Biochemist: A tyrosine on one of the target's helices sits among hydrophobic side chains from our 79-residue minibinder. The target is a Corynebacterium ferric siderophore reductase C-terminal domain-containing protein, or possibly one domain of it.

Its sequence is: MSLPWASLVADSPRFEQFVFGGSEVTGTDWVPESVRAGAEQFRLPERQLAQLWWYSFGNSVIAPAVHLMVGYEAIPSLDFSAGRVTREGFWCGFHTEQSAESAKAAGAELAESVAPLIDVLGSTFELRPAPLWALTADALRQSALEAGNENFDPVLGVEVARDLIAGLGKGAEVDFSAVVDGEIMAFDPSLGDGCFVFARRMSCCMVYRSPGSGLCTSCPKRPDARREADMIALADSAY

The binder starts as: SEYDKFIEKFREGKFSYSDVFYMLETFSDEEIKEFLNSLSDEDFEKLIEILMQKNQALEFVEFFNDEQKEQFLDFITDF

Folding the sequences together gives this model.
Amino acid sequence: MSLPWASLVADSPRFEQFVFGGSEVTGTDWVPESVRAGAEQFRLPERQLAQLWWYSFGNSVIAPAVHLMVGYEAIPSLDFSAGRVTREGFWCGFHTEQSAESAKAAGAELAESVAPLIDVLGSTFELRPAPLWALTADALRQSALEAGNENFDPVLGVEVARDLIAGLGKGAEVDFSAVVDGEIMAFDPSLGDGCFVFARRMSCCMVYRSPGSGLCTSCPKRPDARREADMIALADSAY
Amino acid sequence: SEYDKFIEKFREGKFSYSDVFYMLETFSDEEIKEFLNSLSDEDFEKLIEILMQKNQALEFVEFFNDEQKEQFLDFITDF
């Protein structure tokens, strides 16, 4: 059975250029030119432009595939060699006709698929790999939660996010929180489809000091009440 | 003016995802830059979070001033 890319694009036209656009690329030699194609538009030094490019790559290559997993009961393979990675200047896309056995398997495929790209970004633009892997994990997680919220299946969104990250094997641990009727609480599957789920990445202090006890009260990167209020407002405005 | 109405809506805490899309369709580049330059660091961070939740941030980055670009990049890489 073919993957339902056309249905995804019909419901979410913003994905059309990422799924069906661009020209196919192979290998990694195209990456520096793709990054540099954004120089005029974004007016950033090359190292920062490469960071933005990797953020963009997660949103344009990874996100549509993850939306299939949550909203369309289909698990596209994230093995780039078995599909089409595409490029139009700075902008990238992805299409495949191959399926993965699970979201966890797709996460593992993605780890192998992006490793050479992360290496080229590091060698060409002097970027450290750990932040790039963290951005990759964020793209997977954010896409799964967005798809879950949009499809009124936030529980599946969390499950897919966890499975993708387990497969990827990298990235920071996060807490999942839910907004229910204007209140924030810890995510729990029993909340069902009546919640808006978001993730906050745990600080280094949280991971370093107290992995089982919650957030360190003195950590300078601890999320504050204003960020929580912003997430409540976003949940209300979206729904 | 429509710009003034938009700013008033934002100040009243009614700013939403659809307001972002409306701004991109309705305002000139200079009006978008003026709005962004008027934001406190706290309000800019709120805008970033809205834009990122809806995968819209990249459409605005070219309008950010230099400090805002640094703030955005620090936000996404700082995690």

Structural biologist: That is target Y55, met by binder M52, L58, F72 and I76 from helices 4, 5 and 6. All structures and binding outcomes here are computed, not measured.

Biochemist: With the starting design as the baseline, what does L58A+E62P do?

Structural biologist: It gives a poorer predicted binder. In helix 5, binder L58 rests against target L52, Y55 and S56, while alanine touches Y55 and W91. Proline at binder 62 stays against target Q41 and F42 but loses the hydrogen bond to Q41. Less hydrophobic bulk, the missing bond or helix strain could each contribute.

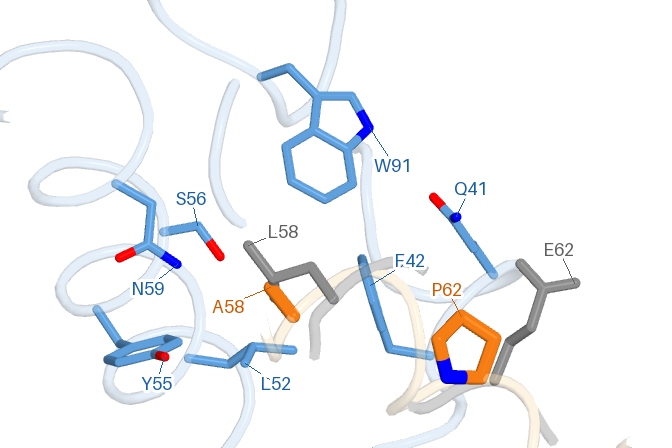
L58A+E62P near target Q41, F42, L52 and Y55, with old side chains gray, new ones orange and target residues blue. Each close-up shows one of several predicted models, with close polar atoms joined by dashes; the text counts only contacts that most of the models share.

Biochemist: What about E45Q+I76P?

Structural biologist: That variant scores far below the baseline and cannot be placed reliably on the target. Binder E45 has no stable partner in this baseline, whereas I76 lies against target Y55. I suspect the proline, which lacks a backbone amide hydrogen and could disrupt helix 6.

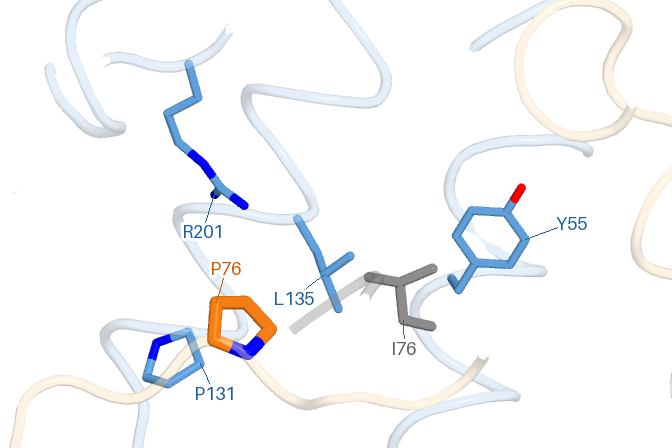
I76P overlaid on the baseline pose, near target Y55 and L135.

Biochemist: And E42I+E62F?

Structural biologist: The pair is predicted to be damaging. Binder 42, in helix 4, still touches target R226 but gives up a complementary charge. Binder F62 reaches target W91 as well as Q41 and F42, yet cannot hydrogen-bond to Q41. Added hydrophobic contact apparently fails to replace what the acids offer.

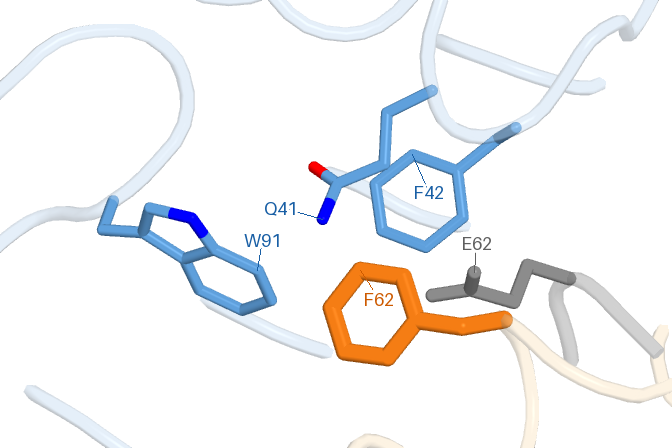
E62F beside target Q41, F42 and W91.

Biochemist: How does L58Q+E70A fare?

Structural biologist: It is a much poorer predicted binder, with no dependable docking arrangement. Binder E70, in helix 6, only grazes target Q48, so the likelier cause is putting a polar amide where binder L58 nestles against target L52 and Y55.

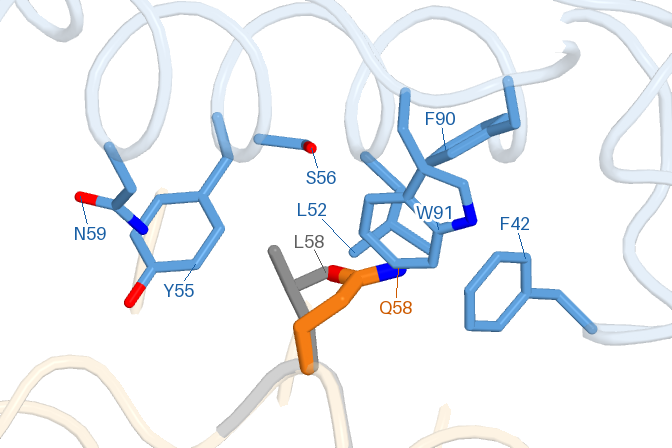
L58Q overlaid on the baseline pose, among target L52, Y55 and S56.

Biochemist: What happens with F75L+F79W?

Structural biologist: It scores about level, so the baseline stays. Neither side chain at binder 75, in helix 6, holds a target contact. At the binder's tail, W79 trades target A134, L135 and D138 for R200 and keeps the backbone hydrogen bond to R201, perhaps an even exchange.

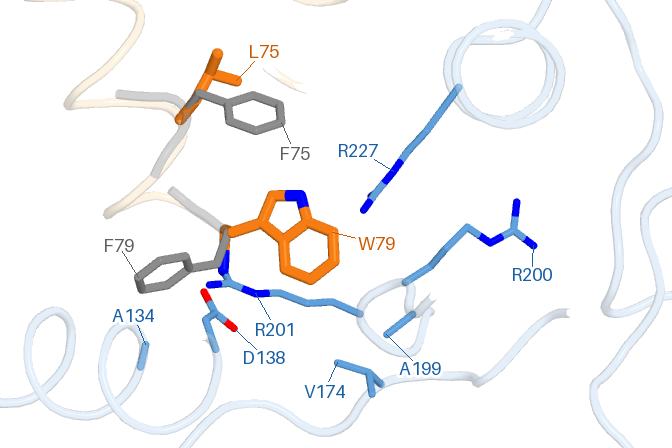
F75L+F79W near target D138, R200 and R201.

Biochemist: And Q53Y+N55Q?

Structural biologist: These swaps are predicted to be tolerated, without a gain, and are not kept. In helix 4, binder Y53 loses the glutamine's hydrogen bond to target Q142 but bonds to N149 and reaches E146 and F196. In the following loop, binder 55 switches its hydrogen bonding from target N59 to S143 and E146. The binder also shifts, losing contacts from its E42 and M52, which may offset the additions.

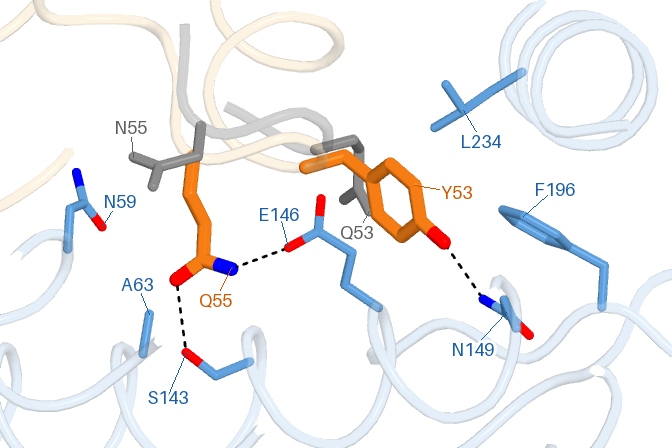
Q53Y+N55Q with target N59, S143, E146, N149 and F196.

Biochemist: What does N55T+E62D give?

Structural biologist: A variant that scores below the baseline. Binder T55 hydrogen-bonds to target E146 instead of N59. Binder D62 keeps its bond to target Q41 but no longer reaches F42. Glutamate's length may therefore matter, though the threonine could also be responsible.

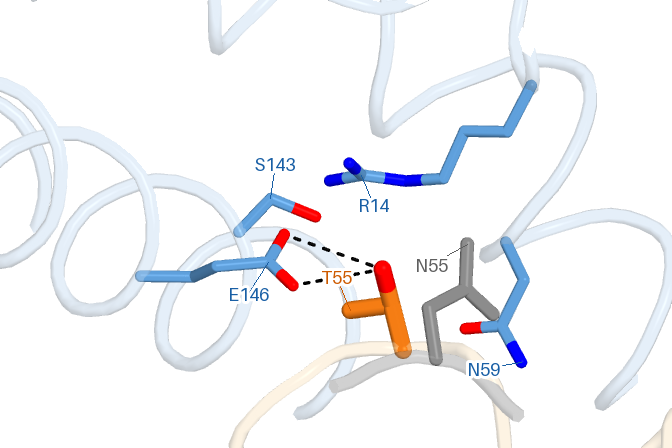
N55T near target N59 and E146.

Biochemist: How about E42D+N55Q?

Structural biologist: This is a better predicted binder and becomes the baseline. Binder D42 makes a salt bridge with target R226, which the glutamate merely touches. Binder Q55 exchanges the bond to target N59 for one to S143 and lies against Q142, while binder K54 gains a salt bridge with target E146. Since N55Q also appears in a level variant, its value may depend on the accompanying swap.

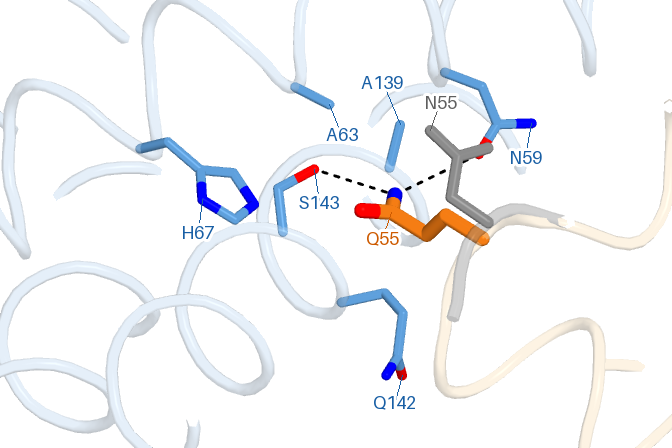
N55Q among target N59, Q142 and S143.

Biochemist: What comes of F44M+M52V?

Structural biologist: It scores about the same, leaving the baseline in place. Both positions are in binder helix 4, where 44 has no lasting target contact either way. Binder V52 only brushes target Y55 and Q142, suggesting that methionine's closer contact with that tyrosine is dispensable.

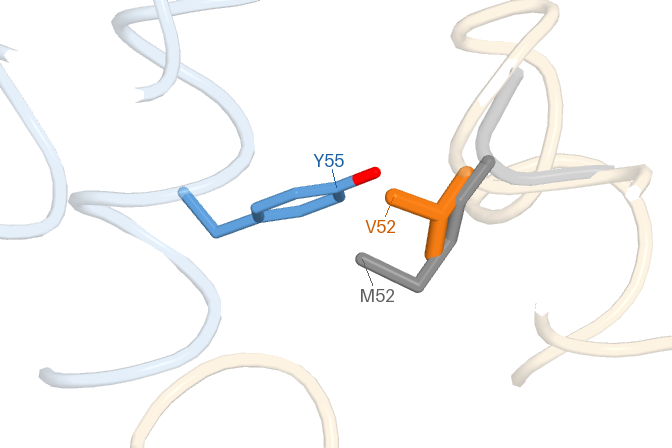
M52V beside target Y55.

Biochemist: And K46Y+Q56R?

Structural biologist: The pair is predicted to be advantageous, and both swaps join the baseline. In helix 4, binder Y46 lies against target D230, as the lysine does. In helix 5, binder 56 goes from no regular partner to touching target R14, despite their shared positive charge. Arginines can stack and tyrosine offers a broad surface, but the contacts do not clearly explain the gain.

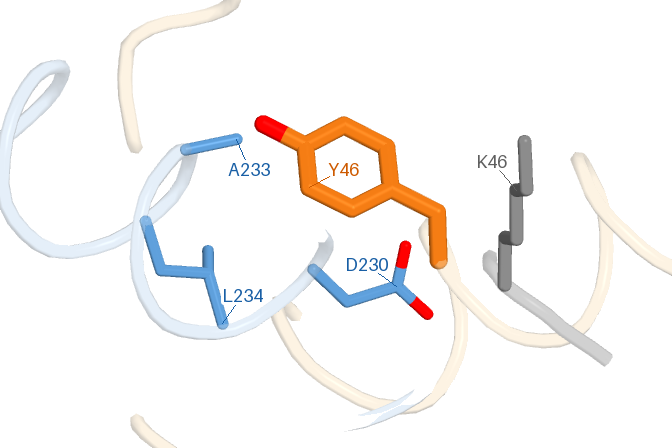
K46Y with target D230, A233 and L234.

Biochemist: Where does F15L+Q55L land?

Structural biologist: Below the baseline in predicted binding. Binder loop residue 15 loses its backbone hydrogen bond to target S237. Binder L55 leaves target N59, Q142 and S143 for target F15 and A63, and binder Q53 loses its bonds to target Q142. Leucine plausibly unsettles this polar network, although neither swap is isolated.

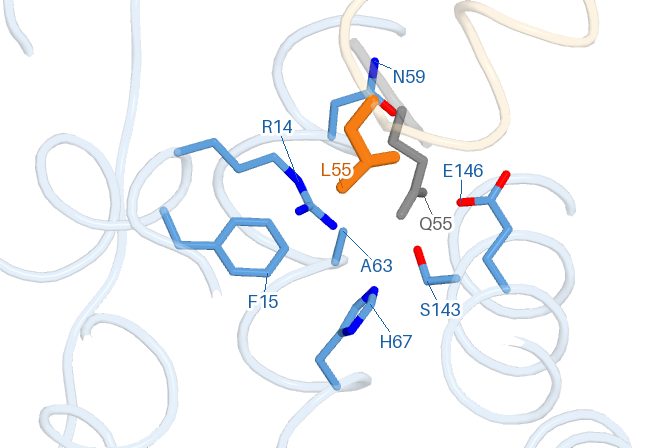
Q55L near target F15, N59, A63 and S143.

Biochemist: What about K69R+D78G?

Structural biologist: It is predicted to be tolerated, but no better, so it is not carried forward. In helix 6, binder R69 preserves lysine's hydrogen bond to the target F42 backbone and its contact with L44, though it approaches the positive target R43. Binder G78 loses a backbone bond to target R201, while binder K14 gains a possibly compensating salt bridge with target D230.

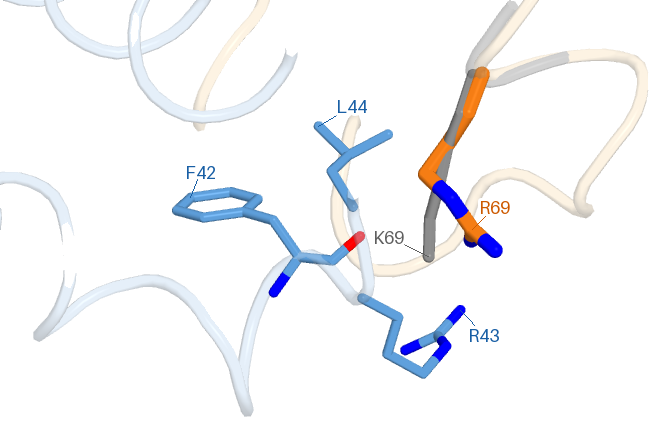
K69R beside target F42, R43 and L44.

Biochemist: How does F75Y+F79N compare?

Structural biologist: It scores roughly level, and the baseline is unchanged. Binder N79 gives up phenylalanine's packing against target P131, A134 and L135 and only skims A172 and R201. Binder Y75 gains a backbone hydrogen bond to target R201. Either that compensates, or the terminal phenylalanine contributes little.

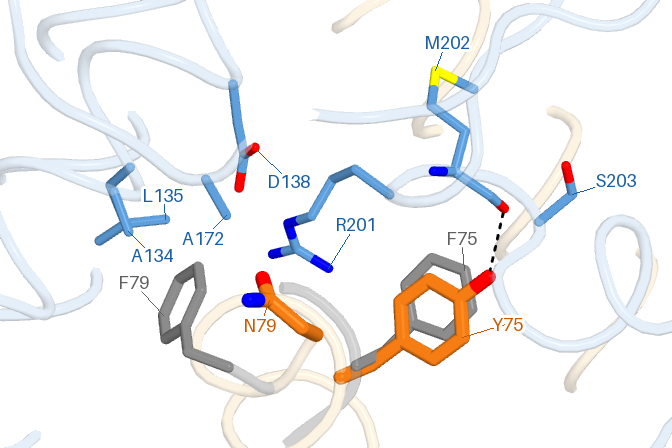
F75Y+F79N near target A134, L135, A172 and R201.

Biochemist: And Q53Y+F79W?

Structural biologist: This variant scores above the baseline and replaces it. Binder Y53 keeps a backbone bond to target Q142, lies against E146, F196 and L234, and hydrogen-bonds to N149 and E150. Binder W79 leaves the patch around target L135 to bond with D138 and rest along A199, R200, R201 and R227. Both rings combine broad surfaces with a polar group, which may suit these mixed patches. Each swap also occurs in an earlier level variant, so context seems to matter.

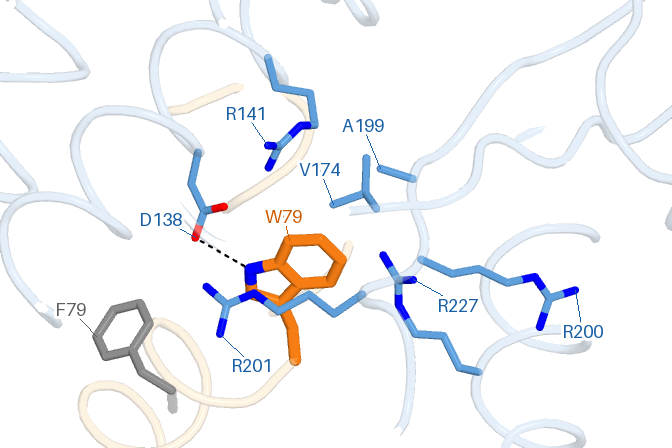
F79W with the old binder overlaid on the new pose, near target D138, R200, R201 and R227.

Biochemist: What does E45P+Y46L do?

Structural biologist: It is predicted to be severely damaging. Binder E45 has a salt bridge with target R226 in this baseline, which proline loses. Binder Y46 covers target D230 and A233, whereas leucine scarcely reaches R226 and D230. The binder shifts, and its D42 salt bridge goes too. Proline distorting helix 4 is a plausible cause, but losing the ring may contribute.

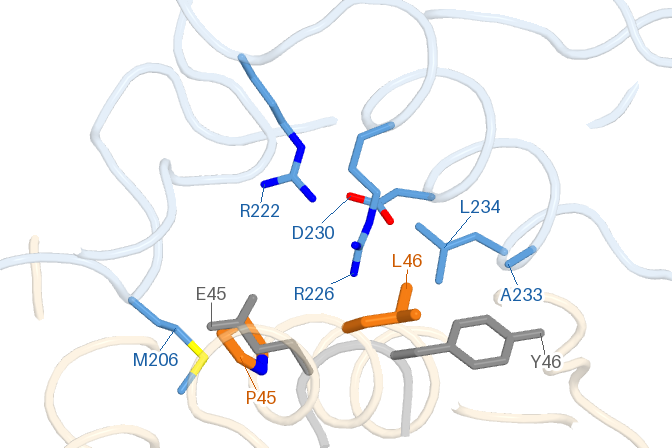
E45P+Y46L near target R226, D230 and A233.

Biochemist: Which design comes out best overall?

Structural biologist: The one carrying E42D+K46Y+Q53Y+N55Q+Q56R+F79W. It is a far better predicted binder than the start, with a confidently modelled interface.

Its sequence is: SEYDKFIEKFREGKFSYSDVFYMLETFSDEEIKEFLNSLSDDDFEYLIEILMYKQRALEFVEFFNDEQKEQFLDFITDW

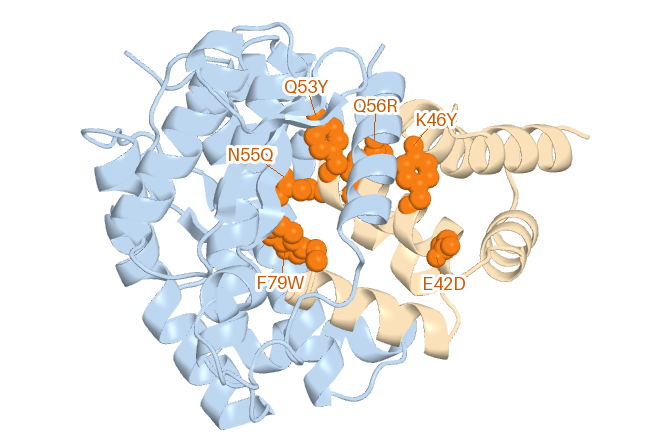
The final complex, with the target pale blue, the binder pale orange and side chains that differ from the start as orange spheres.

Biochemist: So what does this target want from a binder?

Structural biologist: The predictions favor a hydrophobic center, with binder L58, V61, F72, L73 and I76 covering the surface around target F42, L52 and Y55. Beside it, they favor glutamate at binder 62 for target Q41 and F42, and lysine or arginine at binder 69 for the target F42 backbone.

Along helix 4, the favored design sets acids at binder 42, 45 and 49 against target R226 and R227. Glutamine at binder 55 bonds to target S143, and binder R56 meets target R14. Aromatics cover mixed surfaces: binder Y46 by target D230, binder Y53 by target F196 and N149, and binder W79 by target D138. The gains all come in pairs, so individual credit is uncertain.

Binder 44, 52, 75 and 78 appear forgiving, and 79 can lose its ring when 75 is tyrosine. With the same caution about paired swaps, the predictions argue against prolines in the interface helices, a small or polar residue at binder 58, leucine at binder 55, and replacing binder E62.